# A Nanobody Against Bacterial Ribosomal Protein uL22, Mutation by Mutation

## The starting pose

Our target was the bacterial large ribosomal subunit protein uL22, and our binder was a nanobody, numbered sequentially along its chain. Every pose and every effect here was computed: the effects come from a structure prediction model's scoring of the interface, and no experiment has confirmed them.

Target sequence: MESRAISRYNRVSARKARLVADVVRGLPVEQAVHALELMPKKAAPIIQKTILAAVANARQKDEAMGMSEADFVISEIIVEEGPTQKRIRARAQGRAFRIRKRTSHIKVTVAAGVETDNAAAGE

Starting nanobody sequence: QVQLQESGGGLVQAGGSLRLSCKASGIILELYFVTWYRQAPGKERELVALIYVAGGTETVDSVKGRFTISRDNVQNTVYLEMNNLKPEDTAVYYCNAYLESRRRLYWGQGTQVTVSS

Predicted starting complex, target first:
């Protein structure tokens, strides 16, 4: 069972977002969320929020009621280039020039089905 | 069969040091994403440190500068070096190992760390 979330028009380049996405692709959600919290990267909180949104969407389904973040894996994370935003910036002496701001779209799919062996024992 | 075995825990005074080991059999730990967790009585388990397959590491802010995760591929072991220990570090420490290609997560049995004031 899979579920998706999309974050569109993020003000981070697709290249920079892919670097972060590559680190967490395929990880269990619980570990990925923690890893993203520790990263000093602009894309990290964006990807984290998108992962958590995908899990929330999964939890709305009857078959996933009662599941936690530990039950999901990041099965797919795709970063696409968005529109380049053009901005006008004034300079001293009244001159203006253009600034280009890259954007990106981030698509996260989560899937249930992490197999766990030797569950942690209390003692 | 696959086993992760933690060792190196014990009773230590505040300010002291311990090195935990997570030794694996039945798998090649180098191919795994490895995480140390801890769980104090009555609390949910919390992540402490992790090491990626590529070798990069992260530690949570509460132990940054005091704890270091590392991997010895020859010994098939991941370590957690704990320095300047505090009573709030008292917990059962667990390692786990995750293999993406199989979506398979293994846990160790845990090792007790007790830090006295």

In the starting pose, the nanobody's CDR1 and CDR2 faced a target helix. Phe33 touched target Leu27 and Gln31, Leu50 touched target Ala35, and Glu58 lay against target Leu38. CDR3 ran beside the target's Val114 to Asp117, where the nanobody's Arg104 formed salt bridges with the acidic Glu115 and Asp117. Each trial below was compared with the parent sequence, meaning the best design so far.

## CDR3 beside the target's acidic stretch

Trial 1 paired two CDR3 mutations, leucine 105 to threonine and tyrosine 106 to asparagine. Leu105 had packed on target Val114, with its backbone hydrogen-bonded to target Glu115 and Asp117; Tyr106 had rested on Asp117. The pair is predicted to stabilize the complex, so it became the parent sequence. Thr105 kept the backbone bonds and now touched target Thr116, while Asn106 stayed on Asp117. Small polar side chains may simply suit this polar stretch.

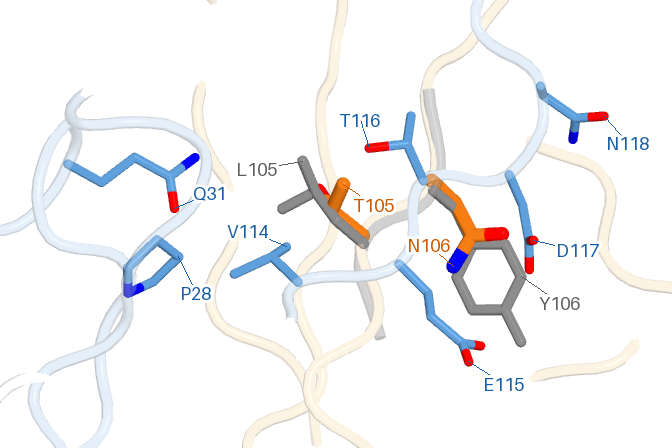
Leucine 105 to threonine and tyrosine 106 to asparagine, old side chains gray and new ones orange, near target Val114, Glu115, Thr116 and Asp117 in blue. Only one of the repeated predictions is pictured each time, with dashes for its possible hydrogen bonds; the description keeps to bonds found in a majority of the models.

## CDR1 and CDR2 over the helix

Trial 2 joined phenylalanine 33 to leucine with leucine 50 to tyrosine. Phe33 had touched target Leu27 and Gln31, and Leu50 only Ala35. The new design is more likely to bind, by the model, and was carried forward. The pose shifted. Leu33 now met target Pro28 and Gln31, and Tyr50 packed on Gln31 and His34, with hydrogen bonds to His34 and to the backbone of Gln31 and Ala35. Tyrosine probably helped by offering both a ring and a polar hydroxyl, though the trial doesn't separate the two mutations.

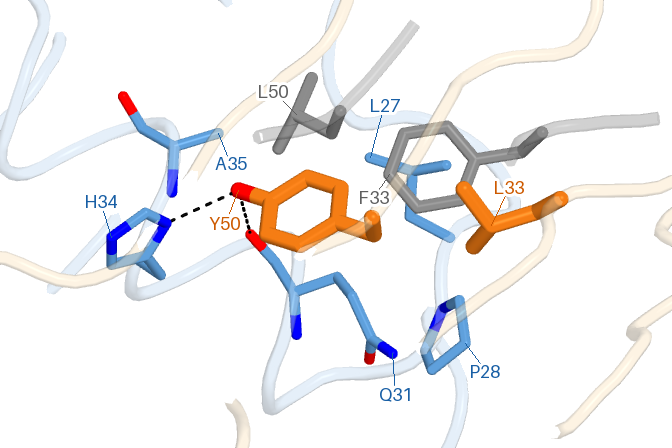
Leucine 50 to tyrosine and phenylalanine 33 to leucine, near target Leu27, Pro28, Gln31, His34 and Ala35.

Trial 3 changed tyrosine 52 to isoleucine, glutamate 58 to leucine and arginine 103 to tryptophan. These had touched target Leu27, Leu38 and Val73 respectively, and Arg103 also shared a backbone bond with Glu115. The model saw practically no difference, and the parent sequence stayed. Trp103 spread over target Val73, Ser75 and Ala111, and Leu58 reached His34, Ala35 and Leu38. Yet Ile52 lost its contact, and the nanobody's Tyr50 let go of His34. Gains and losses may have cancelled out.

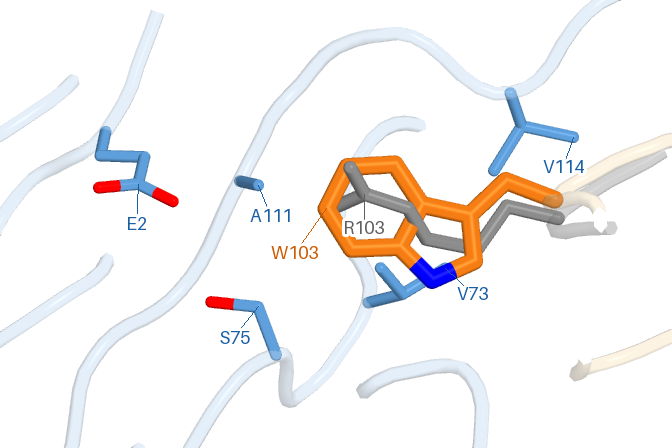
Arginine 103 to tryptophan, near target Glu2, Val73, Ser75, Ala111 and Val114.

Trial 4 took tyrosine 50 to leucine and threonine 105 to leucine. Tyr50 held the helix contacts just described; Thr105 touched target Val114 and Thr116. The double mutant is predicted to destabilize the complex, so it was dropped. Leu50 made only faint contact with target Gln31 and Ala35, while Leu105 kept Val114 and its backbone bonds but lost Thr116. The likeliest reason is that leucine cannot replace tyrosine's side-chain hydrogen bonds.

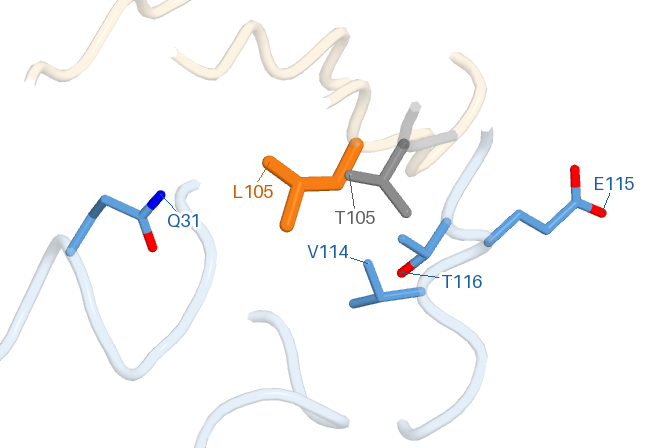
Threonine 105 to leucine, near target Gln31, Val114, Glu115 and Thr116.

## Charged positions in CDR2 and CDR3

Trial 5 combined glutamate 58 to arginine with arginine 103 to lysine. Glu58 lay on target Leu38; Arg103 packed on Val73 and shared a backbone bond with Glu115. The pair is far less likely to bind, by the model, and the parent sequence stood. No trustworthy pose emerged, so new contacts can't be read. Perhaps a long, charged arginine sat poorly beside greasy Leu38.

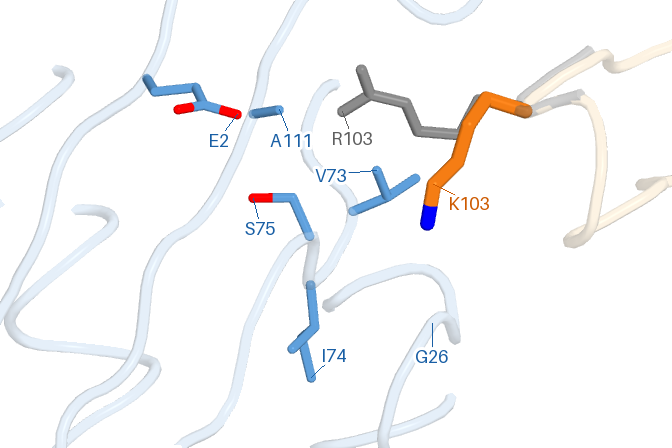
Arginine 103 to lysine, laid onto the earlier design's pose, near target Gly26, Val73, Ser75 and Ala111.

Trial 6 brought leucine 33 to isoleucine, tyrosine 50 to lysine and arginine 104 to glutamate. Leu33 touched target Pro28 and Gln31, Tyr50 gripped the helix, and Arg104 paired with Glu115 and Asp117. Together they are predicted to destabilize the complex severely, and they were not kept. The model could not place the binder reliably. Glu104 would set negative charge against two target acids, a plausible cause, though three mutations share the blame.

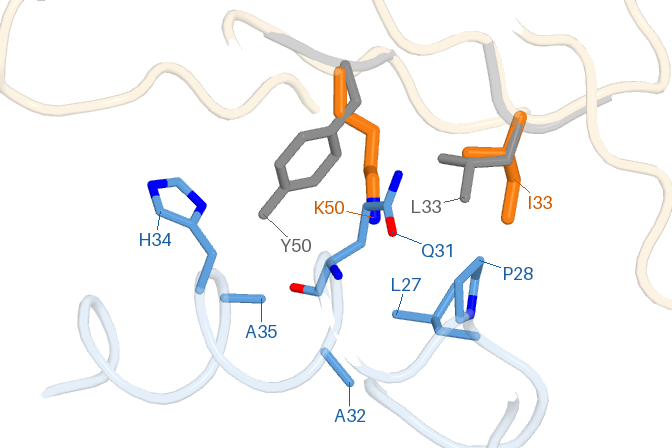
Tyrosine 50 to lysine and leucine 33 to isoleucine, laid onto the earlier design's pose, near target Pro28, Gln31, His34 and Ala35.

## Contacts spread across the loops

Trial 7 set tyrosine 52 to histidine, glutamate 100 to valine and threonine 105 to valine. They had touched target Leu27, Gly26, and Val114 with Thr116. This triple is much less likely to bind, by the model, so the parent sequence remained. Val100 and Val105 kept their contacts, but His52 lost Leu27, and the nanobody's Arg103 lost its backbone bond to Glu115. Those losses look too modest to explain so large a drop.

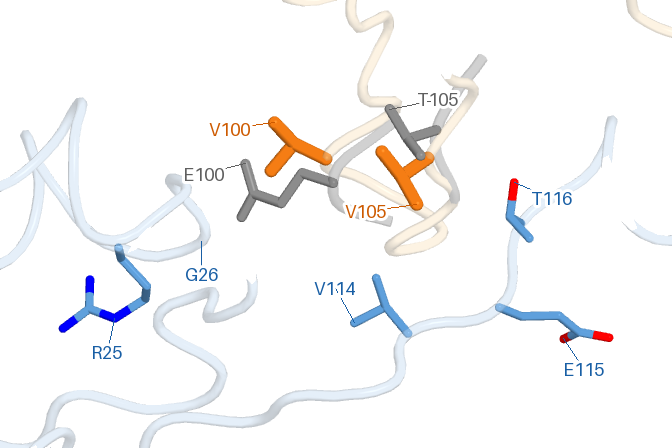
Threonine 105 to valine and glutamate 100 to valine, near target Arg25, Gly26, Val114, Glu115 and Thr116.

Trial 8 tested tyrosine 50 to histidine, arginine 103 to isoleucine and asparagine 106 to histidine. Tyr50 held the helix, Arg103 packed on target Val73, and Asn106 leaned on Asn118. The model predicted a large loss of binding, and the triple went no further. It gave no dependable pose. Histidine, smaller than tyrosine and without its hydroxyl, may not have held the helix, but the trial can't single it out.

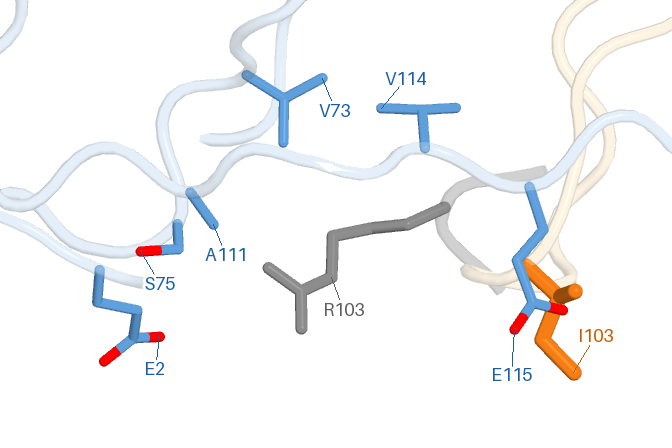
Arginine 103 to isoleucine, laid onto the earlier design's pose, near target Val73, Ser75, Ala111, Val114 and Glu115.

Trial 9 paired threonine 35 to isoleucine with tyrosine 52 to phenylalanine. Thr35 was hydrogen-bonded to target Gln31, and Tyr52 packed on Leu27. The pair is predicted to destabilize the complex strongly, leaving the parent sequence in place. Again the pose was too uncertain to read. Isoleucine has no hydroxyl with which to bond Gln31, which may be what mattered.

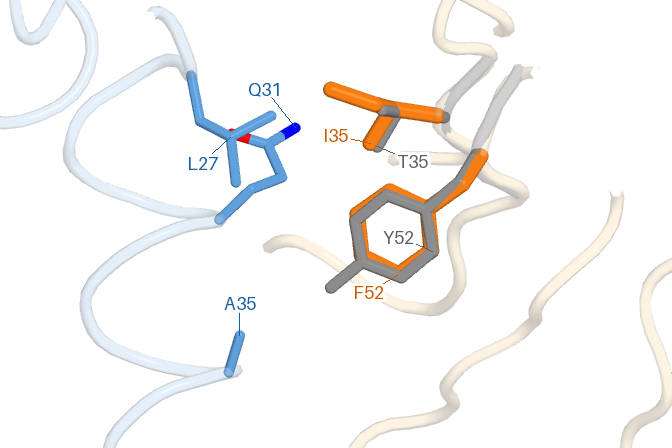
Tyrosine 52 to phenylalanine and threonine 35 to isoleucine, laid onto the earlier design's pose, near target Leu27, Gln31 and Ala35.

## The outer edge of CDR2

Trial 10 was a single mutation, glutamate 58 to asparagine, at the residue lying on target Leu38. It is predicted to stabilize the complex, and it joined the parent sequence. Asn58 still touched Leu38. The contact itself didn't change, so the gain may come from removing a charge beside an oily side chain.

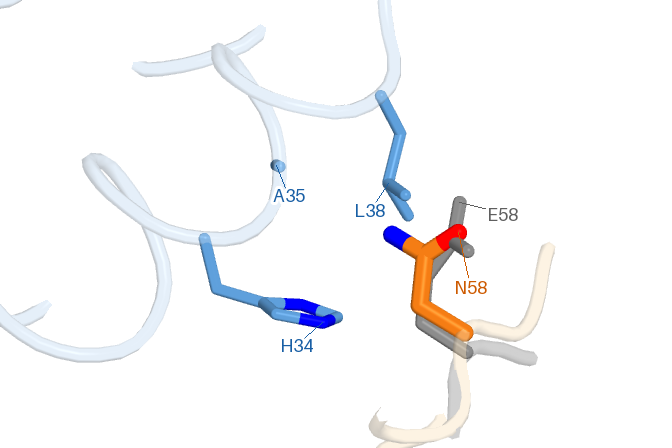
Glutamate 58 to asparagine, near target His34, Ala35 and Leu38.

Trial 11 changed isoleucine 28 to leucine and threonine 59 to tyrosine. Ile28 had no steady target contact; Thr59 was hydrogen-bonded through its backbone to target His34. The double mutant is far less likely to bind, by the model, and was discarded. The pose shifted, Tyr59 touched nothing steadily, and the nanobody's Leu47 came off target Glu30. Tyrosine's bulk may have disturbed this edge.

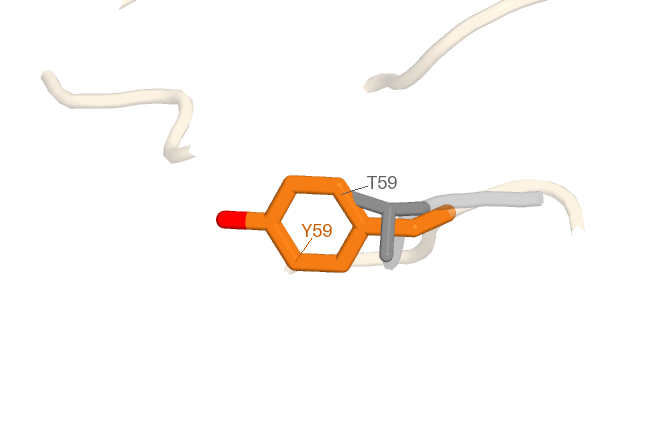
Threonine 59 to tyrosine, with the old binder laid onto the new pose and no target residue close enough to be drawn.

## Arginine 104 and its surroundings

Trial 12 changed only arginine 104 to isoleucine, at the residue bridging to target Glu115 and Asp117. It is predicted to destabilize the complex greatly, so Arg104 stayed. No pose could be trusted. Isoleucine carries no charge to pair with the two acids, the probable reason.

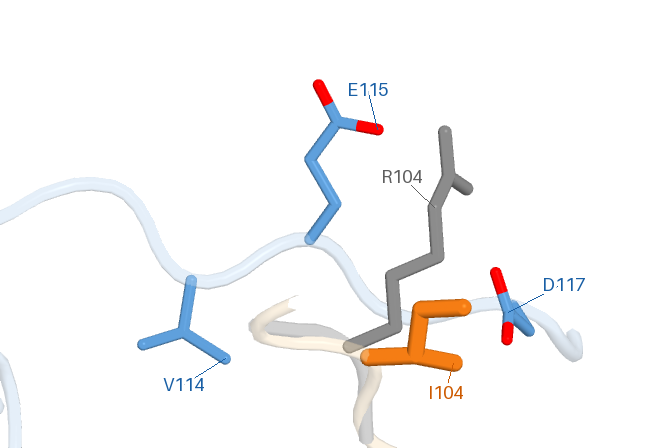
Arginine 104 to isoleucine, laid onto the earlier design's pose, near target Val114, Glu115 and Asp117.

Trial 13 set asparagine 58 to aspartate, threonine 59 to leucine and tyrosine 98 to leucine. Asn58 touched target Leu38, Thr59 held His34 through its backbone, and Tyr98 packed on Pro28, Val73 and Val114. By the model, the triple is much less likely to bind, and the parent sequence held. Its placement was unreliable. Leucine, smaller than tyrosine and not aromatic, may have filled the space at 98 poorly.

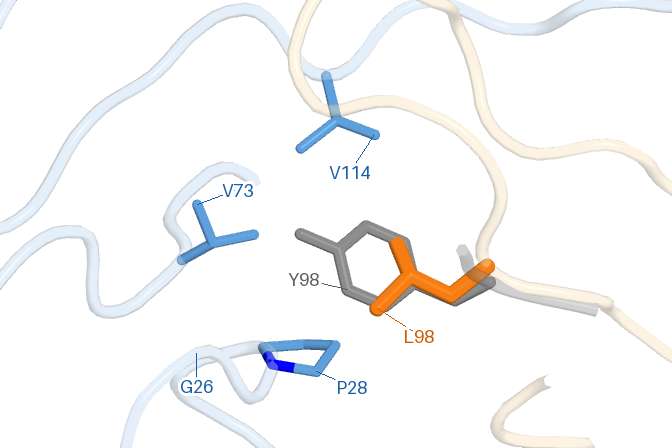
Tyrosine 98 to leucine, laid onto the earlier design's pose, near target Gly26, Pro28, Val73 and Val114.

Trial 14 combined leucine 33 to isoleucine, threonine 105 to leucine and asparagine 106 to arginine. Leu33 touched target Pro28 and Gln31, Thr105 touched Val114 and Thr116, and Asn106 brushed Asp117 and Asn118. The model predicted a severe loss, and nothing was carried forward. The pose moved: Leu105 now packed on target Asp71, Val73 and Gly113, and Arg106 only grazed Glu123. Arginine's size, in place of small asparagine, may have helped dislodge the loop.

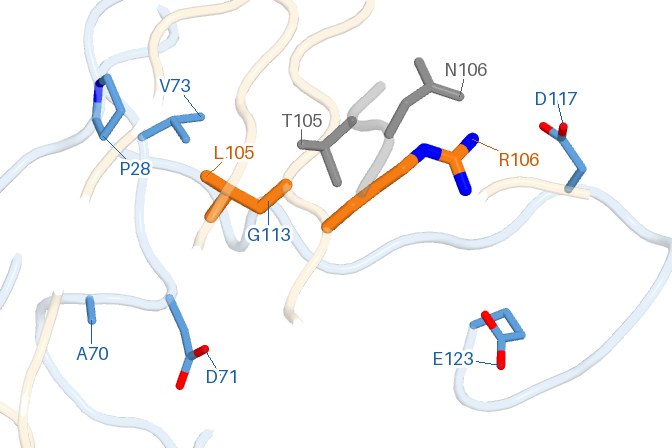
Threonine 105 to leucine and asparagine 106 to arginine, near target Asp71, Val73, Gly113, Asp117 and Glu123.

Trial 15 brought isoleucine 28 to leucine, tyrosine 32 to histidine and tyrosine 52 to phenylalanine. Only Tyr52 had a steady target contact, with Leu27. The triple is more likely to bind, by the model, and became the parent sequence. Phe52 kept Leu27, consistent with the ring mattering more there than the hydroxyl. Elsewhere, the nanobody's Tyr98 gained a hydrogen bond to the backbone of target Gly26, while Arg104 lost its salt bridge with Asp117 but kept Glu115. These mixed changes don't fully explain the gain.

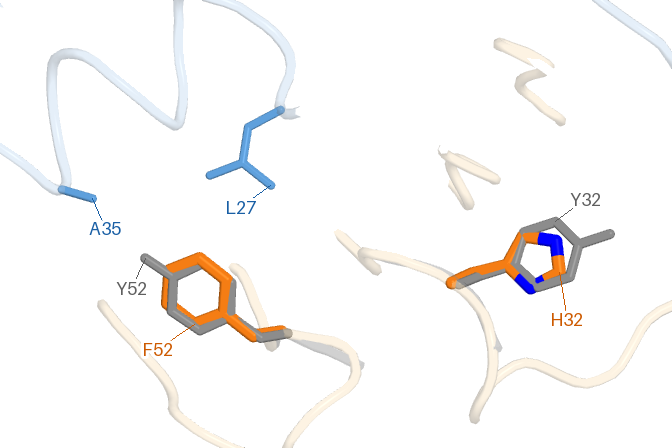
Tyrosine 52 to phenylalanine and tyrosine 32 to histidine, near target Leu27 and Ala35.

Trial 16 returned to one residue, arginine 104 to glutamine. Arg104 packed on target Glu115 and Asp117 and bridged to Glu115. The change is predicted to destabilize the complex severely, and it was rejected. The model offered no reliable pose. Glutamine is polar but uncharged, which suggests that polarity alone was not enough.

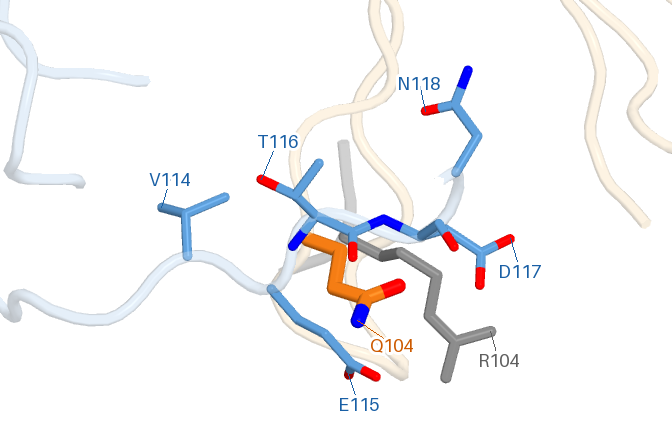
Arginine 104 to glutamine, laid onto the earlier design's pose, near target Val114, Glu115, Thr116, Asp117 and Asn118.

Trial 17 joined tyrosine 98 to tryptophan with arginine 103 to leucine. Tyr98 was bonded to the backbone of target Gly26 and packed on Pro28, Val73 and Val114; Arg103 packed on Ser75 and shared a backbone bond with Glu115. The pair is far less likely to bind, by the model, so the parent sequence was unchanged. Trp98 kept Gly26, Pro28 and Val73 but lost Val114, and Leu103 lost both former contacts. Tryptophan's extra bulk may have strained the loop.

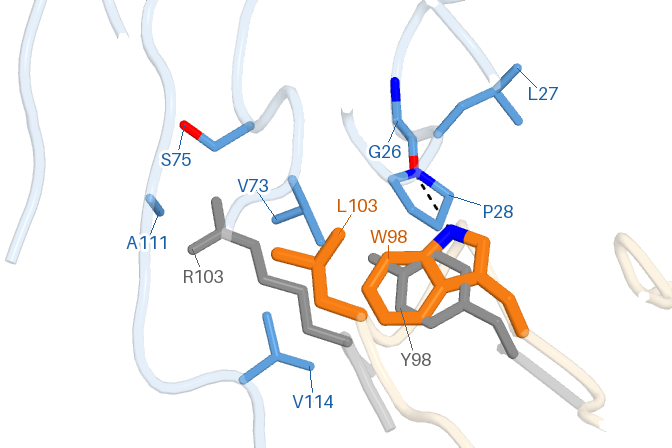
Tyrosine 98 to tryptophan and arginine 103 to leucine, near target Gly26, Pro28, Val73, Ser75 and Val114.

## What this target wants from a binder

The best design overall was the one from trial 15, predicted to bind far better than the start.

Final nanobody sequence: QVQLQESGGGLVQAGGSLRLSCKASGILLELHLVTWYRQAPGKERELVAYIFVAGGTNTVDSVKGRFTISRDNVQNTVYLEMNNLKPEDTAVYYCNAYLESRRRTNWGQGTQVTVSS

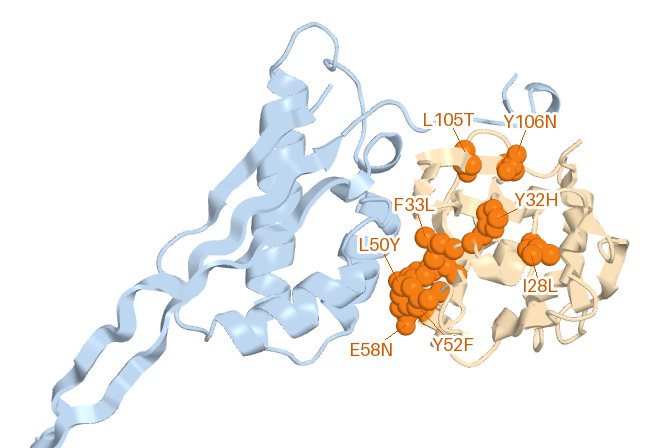
The whole final complex, target pale blue and binder pale orange, with side chains that differ from the start as orange spheres.

The predictions favor, above all, a positive charge facing the target's Glu115 and Asp117. At nanobody position 104, isoleucine and glutamine each failed alone in the model, so arginine is the clearest requirement. Beside it, threonine at 105 and asparagine at 106 did well together, while leucine or valine at 105, and histidine or arginine at 106, appeared only in losing combinations.

Over the helix, the predictions favor tyrosine at 50, which can both pack and hydrogen-bond around target Gln31, His34 and Ala35. Leucine, lysine and histidine there all came in weaker designs, though never alone. Threonine at 35 seems worth keeping for its bond to Gln31, and an aromatic ring at 52 suits Leu27. At 58, against Leu38, uncharged asparagine beat glutamate in a clean comparison; arginine and aspartate fell in mixed trials.

Tyrosine at 98 and threonine at 59 are best left alone, on evidence that remains shared with other mutations. Position 103 is less settled: tryptophan was tolerated in one combination, while lysine, isoleucine and leucine sat in losing ones. The thing to avoid most firmly is losing the charge at 104.